Mutational analysis of a minibinder against a thiol-disulfide isomerase

The target is a thiol-disulfide isomerase from Bacteroidota, possibly one domain of it.

Target sequence: MKLLFLFILAGSNLLFADWHPDFESARKLAKENGKYILLNFSGSDWCAPCIKLRQEVFDSKDFEQLAHNSLELYDADFPRKKKNQLSKELQESNDALAEKYNPLGKFPYTVILTADGKVVKAWEGYPDNNSALFIDQLKSVCDVKRP

Starting binder sequence: QEETEAKIAFLEALRRRLKRALRELRNSEDPNEQELQYLRLMLDFAEWRLERERRRLRRERRRRRRRRRHQ

Predicted complex (target, then binder):
Amino acid sequence: MKLLFLFILAGSNLLFADWHPDFESARKLAKENGKYILLNFSGSDWCAPCIKLRQEVFDSKDFEQLAHNSLELYDADFPRKKKNQLSKELQESNDALAEKYNPLGKFPYTVILTADGKVVKAWEGYPDNNSALFIDQLKSVCDVKRP
Amino acid sequence: QEETEAKIAFLEALRRRLKRALRELRNSEDPNEQELQYLRLMLDFAEWRLERERRRLRRERRRRRRRRRHQ
């Protein structure tokens, strides 16, 4: 068991950030580890700037490293196509999150929360389509002791 | 139900505000295309939510009428 575990992980790196399957998982782990939550609101099959933000920021190596160290991630998705429908439980959970944190229905909308659900900072849209700027702003929020 | 009616009222007000904001931006001197796209996405989503809540309210009213007739 131990030897097999070590060999499996020896050359493995996370290529992409780990997104929690539900918000409660992200919240619980954030509380346990003293991390913030990144809550994103997206329309994965209709929102072009949401897709661009995902590709340019959330799928980047710089974001993966930041998230691994500092964030628990949840994407509150609102797909419209029948083939992409979430479970009823997830749809209702995402609706409740939007009512609380995104009542105006902004897309994309990215929110940093404390584990207790207090808003630290929010971003509307994908500002200037500038991934480096967005990541720097995320780093600033997550690391108050910057070098 | 009362909760559903409150959500509908909120969404109707939001839709009106978004329509006004979009019209004003389109008529401004130099409308920012990203801001226009953003407002269109918000309006589209508000209308989609409103249709879902209106369907939910109709179903709730039908169930209440059936319950009253069978009492």

All structures and binding effects described here are predicted by computation, and none is measured experimentally.

(1) The mutant p.Leu14Tyr/p.Tyr38Val is predicted to bind worse than the starting design, which remains the parent, the best design so far. In the parent, Leu14 on helix 1 rests against target Leu104, and Tyr38 on helix 2 against target Gly125. The mutant cannot be placed reliably, and either the added bulk at 14 or the missing ring at 38 could be responsible.

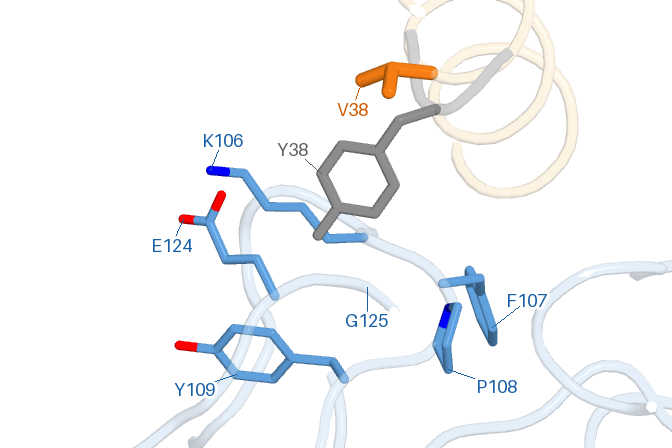
Mutation p.Tyr38Val near target Phe107, Pro108 and Gly125, with the old side chain gray, the new one orange and target residues blue. Throughout, dashed lines are the polar contacts of just the one model drawn; the description keeps to bonds found in a majority of the models.

(2) Mutation p.Asp44Ala gives a predicted loss. Binder Asp44 only grazes target Arg80, and the mutant has no dependable pose. Alanine may forfeit a loose attraction between opposite charges.

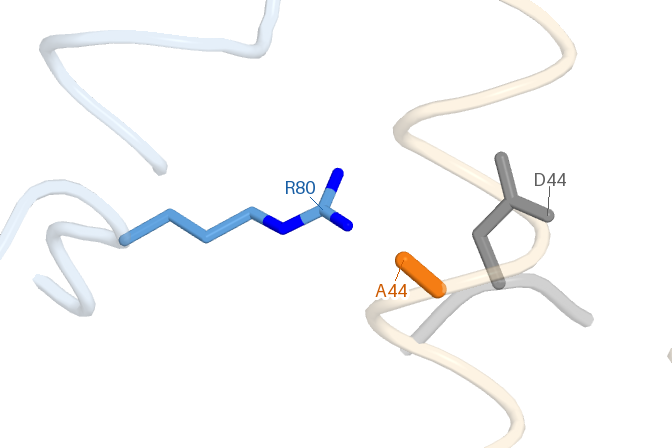
Mutation p.Asp44Ala beside target Arg80.

(3) With p.Phe10Tyr the modelled interface improves, and the mutant becomes the parent. Binder Phe10 lies against target Pro103; tyrosine keeps that contact, reaches target Glu99 and hydrogen-bonds to the backbone of target Asn102. Its hydroxyl plausibly adds a polar anchor without sacrificing ring packing. Elsewhere, binder Lys7 replaces Arg52 as the salt-bridge partner of target Asp95.

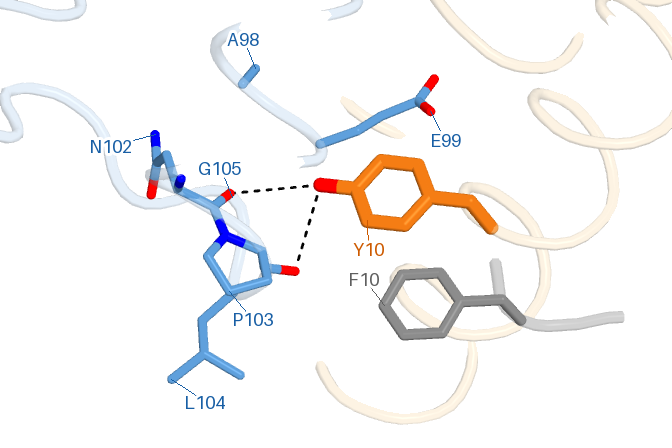
Mutation p.Phe10Tyr with target Glu99, Asn102 and Pro103.

(4) Mutation p.Trp48Met brings a large predicted loss. Binder Trp48 leans on target Arg80, whereas the mutant finds no convincing placement. In this background, a flexible methionine may be a poor substitute for a broad ring against arginine.

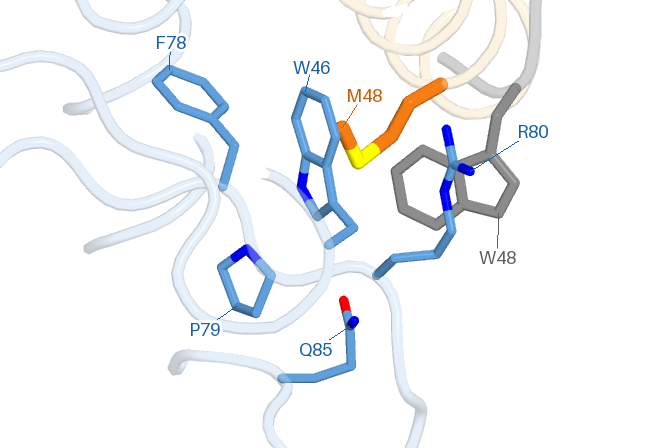
Mutation p.Trp48Met near target Trp46, Phe78 and Arg80.

(5) In p.Phe45Glu/p.Arg52Leu, the modelled interface deteriorates sharply. The parent's Phe45 sits among target Trp46, Phe78, Arg80 and Phe107, while its Arg52 hydrogen-bonds to target Gln85. The mutant's position is uncertain. A charge in this largely aromatic patch is probably costly, although losing the hydrogen bond may contribute.

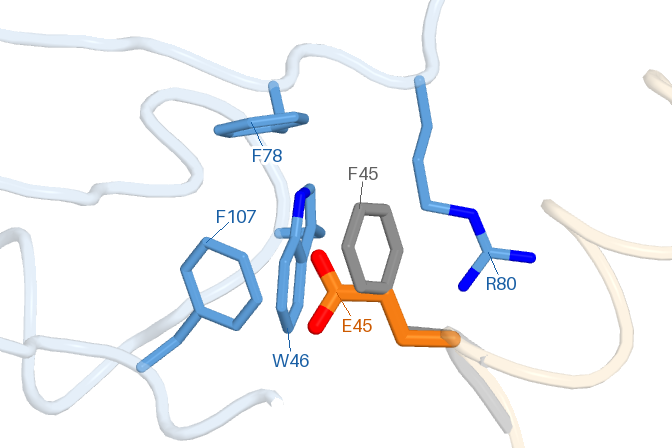
Mutation p.Phe45Glu, with the mutant overlaid on the parent's pose, among target Trp46, Phe78, Arg80 and Phe107.

(6) The mutant p.Met42Gln/p.Trp48Met shows a large predicted gain and becomes the parent. Binder Met42 touches target Trp46, Lys106 and Phe107; in a shifted pose, Gln42 lies against target Leu104 and Lys106 and hydrogen-bonds to the Leu104 backbone. Binder Met48 meets target Trp46 and Phe78, where tryptophan meets Arg80. Only Gln42 distinguishes this sequence from mutant 4, so it accounts for the difference between them, perhaps because its amide holds a pose that suits methionine. Whether Met48 itself helps remains unresolved.

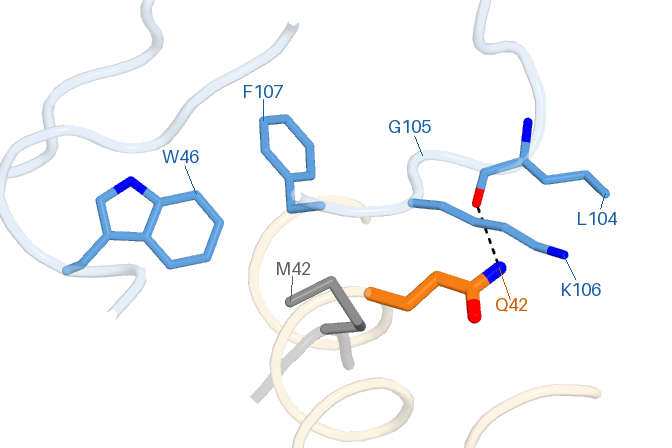
Mutation p.Met42Gln alongside target Leu104, Gly105, Lys106 and Phe107.

(7) Introduced alone, p.Phe45Glu yields a mutant predicted to bind far worse. Binder Phe45 contacts target Trp46, Phe78, Ala98, Gly105 and Phe107. Glutamate holds no lasting contact and the binder adopts a different pose, supporting the inference that this hydrophobic patch accommodates a carboxylate poorly.

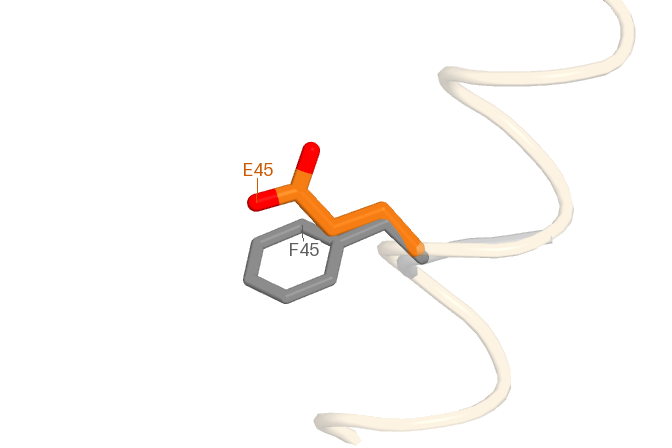
Mutation p.Phe45Glu, with the parent overlaid on the mutant's pose and no target residue near enough to draw.

(8) The pair p.Asp44Glu/p.Arg49Tyr produces a large predicted loss. In the parent, Asp44 now forms a salt bridge with target Arg80, and Arg49 brushes target Glu99. No trustworthy pose emerges for the mutant. The longer acid may misalign the bridge, or tyrosine may remove a useful positive charge near an acidic surface.

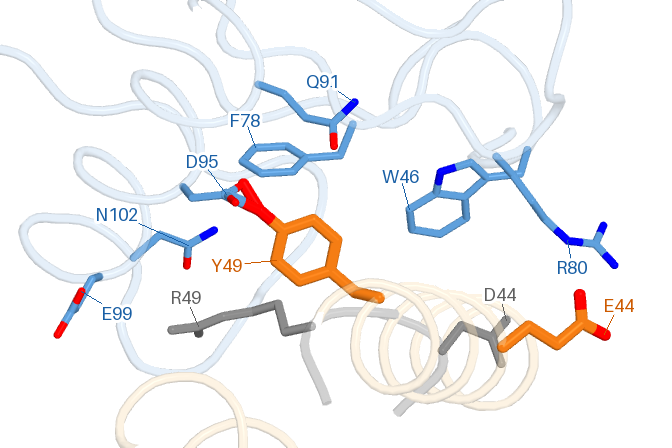
Mutations p.Asp44Glu/p.Arg49Tyr near target Arg80, Asp95 and Glu99.

(9) With p.Arg49Leu, the modelled interface deteriorates greatly. A marginal contact with target Glu99 gives way to an equally faint one with target Asp95. Binder Lys7 and Met48 also lose their packing against target Glu99 and Trp46, respectively. These modest changes hardly explain the size of the loss, which may reflect arginine's longer-range attraction to the target's acidic helix.

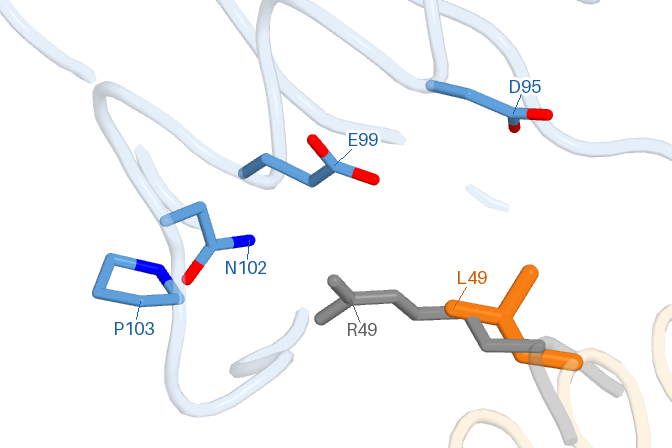
Mutation p.Arg49Leu beside target Asp95 and Glu99.

(10) The mutant p.Leu41Tyr is predicted to bind worse. Tyrosine touches the same target residues as leucine, namely Trp46, Cys47 and Pro49. However, binder Gln37 loses target Pro49, and binder Phe45 and Met48 both lose target Trp46, suggesting that the larger ring disturbs its neighbours' packing.

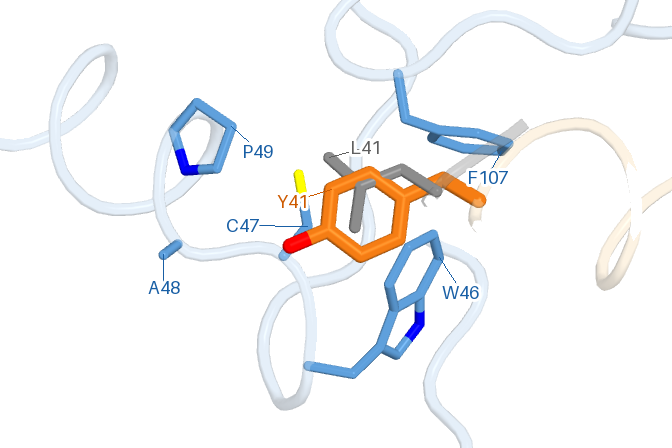
Mutation p.Leu41Tyr with target Trp46, Cys47 and Pro49.

(11) Combining p.Leu14Met/p.Tyr38Val causes a large predicted loss. Methionine preserves the contact with target Leu104. The parent's Tyr38 covers target Pro49 and Gly125 and hydrogen-bonds to the backbone of target Tyr126, while valine makes no persistent contact. Binder Phe45 also parts from target Trp46. Losing the tyrosine is the likelier cause, although neither mutation is tested alone.

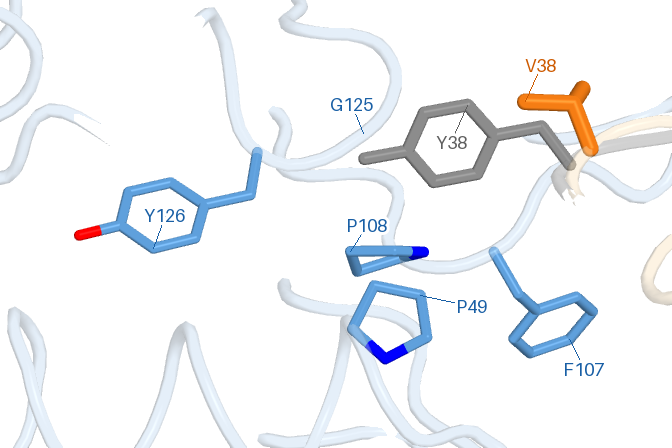
Mutation p.Tyr38Val near target Pro49, Gly125 and Tyr126.

(12) For p.Gln42Met/p.Arg56His, predicted binding is far worse. Methionine lacks the amide with which binder Gln42 engages the backbone of target Leu104, while the replaced Arg56 only skims target Glu92. The mutant has no reliable placement. Its resemblance to mutant 4, which also pairs Met42 with Met48, points to position 42, though histidine may contribute.

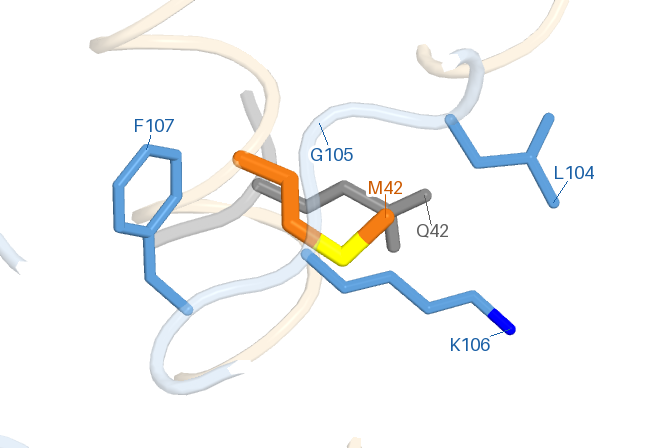
Mutation p.Gln42Met beside target Leu104, Gly105 and Lys106.

(13) The mutant p.Leu41Ala/p.Phe45Tyr leaves predicted binding essentially unchanged, and the parent is retained. Binder Ala41 keeps target Trp46 but gives up Cys47 and Pro49; binder Tyr45 keeps target Phe78, Gly105 and Phe107 but gives up Trp46 and Ala98. New contacts may compensate: binder Tyr38 reaches target Pro108, binder Asp44 meets target Trp46, and binder Arg56 forms a salt bridge with target Glu92.

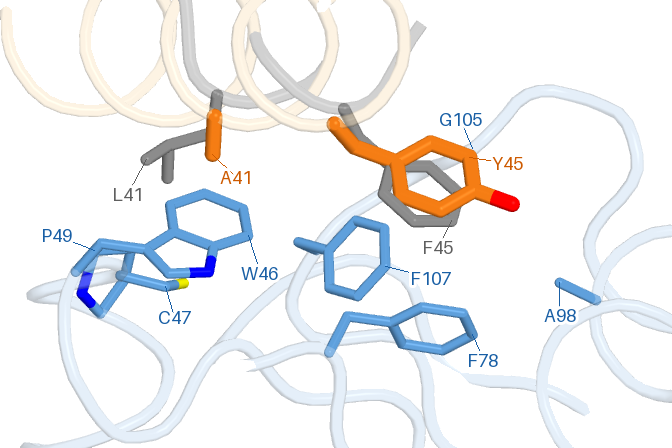
Mutations p.Leu41Ala/p.Phe45Tyr among target Trp46, Cys47, Pro49, Phe78 and Phe107.

(14) Mutation p.Gln37Glu is roughly neutral in the prediction and is not carried forward. Both side chains rest on target Pro49, so their similar shape may matter more here than their charge.

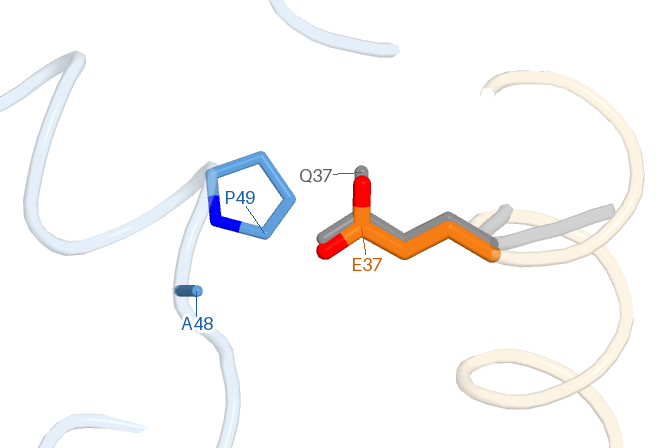
Mutation p.Gln37Glu next to target Ala48 and Pro49.

(15) With p.Phe45Ile, the modelled interface deteriorates severely. Isoleucine retains target Trp46 and Phe107 but loses Phe78, Ala98 and Gly105. The pose shifts, and both the salt bridge from binder Lys7 to target Glu99 and the hydrogen bond from binder Tyr10, by now to the backbone of target Pro103, disappear. Hydrophobicity alone seems insufficient, perhaps because a short, branched side chain cannot span the patch as a ring does.

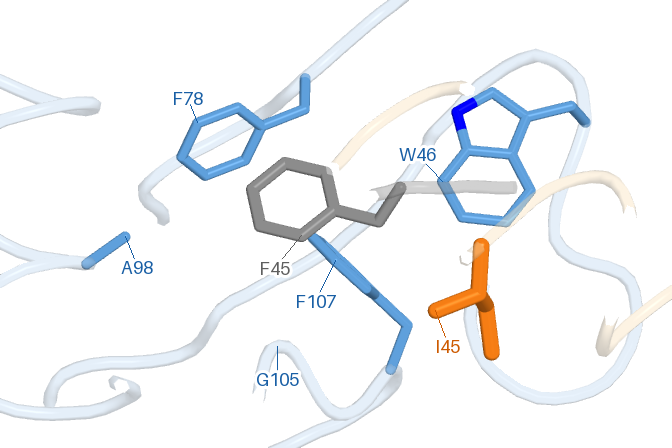
Mutation p.Phe45Ile among target Trp46, Phe78, Ala98, Gly105 and Phe107.

(16) The mutant p.Arg17Glu/p.Phe45Tyr is predicted to bind better and replaces the parent. Binder Arg17 scarcely reaches target Leu104, and Glu17 has no stable partner on the target. Binder Tyr45 keeps target Phe78, Gly105 and Phe107 while releasing Trp46 and Ala98. As in mutant 13, binder Asp44 gains target Trp46 and binder Arg56 pairs with target Glu92. This recurrence suggests that tyrosine encourages those contacts, but the gain cannot be assigned to either mutation alone.

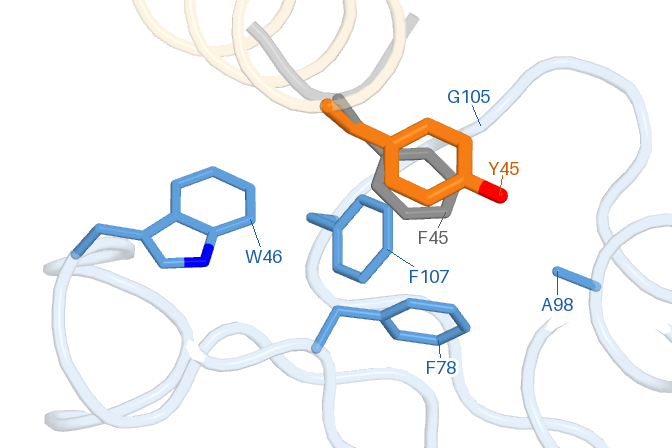
Mutation p.Phe45Tyr with target Trp46, Phe78, Gly105 and Phe107.

The best design overall is mutant 16, which carries p.Phe10Tyr/p.Arg17Glu/p.Met42Gln/p.Phe45Tyr/p.Trp48Met. Its interface is modelled with confidence, and it is predicted to bind far better than the starting design.

Final binder sequence: QEETEAKIAYLEALRRELKRALRELRNSEDPNEQELQYLRLQLDYAEMRLERERRRLRRERRRRRRRRRHQ

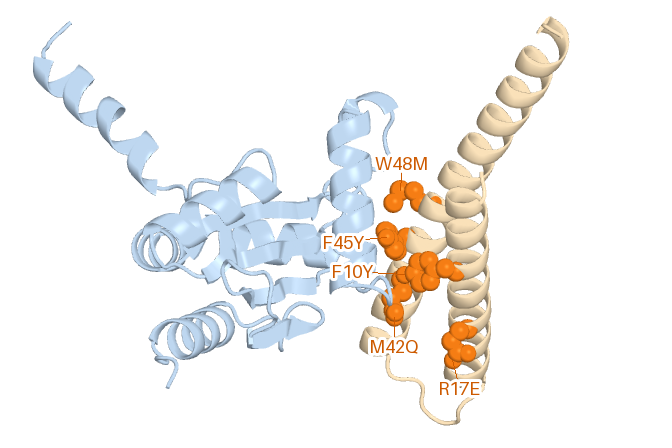
The whole final complex, with the target pale blue, the binder pale orange and side chains that differ from the start as orange spheres.

The predictions favor a binder whose second helix covers the target's aromatic patch of Trp46, Phe78 and Phe107. On the binder, this means an aromatic ring at 45, either phenylalanine or tyrosine, and a nonpolar residue of modest size at 41, where leucine serves and alanine is tolerated alongside Tyr45. Methionine at 48 does well when paired with Gln42. Around this core, binder Tyr10, Tyr38 and Gln42 supply hydrogen bonds to the backbone of target loops.

The modelled charges are largely complementary: binder Lys7, Arg49, Arg52 and Arg56 face the target's acidic Glu92, Asp95 and Glu99, while binder Asp44 pairs with target Arg80. The predictions disfavor glutamate or isoleucine at binder position 45, tyrosine at 41, alanine at 44, leucine at 49, and methionine at both 42 and 48. Valine at 38 also appears worth avoiding, although that evidence comes only from double mutants.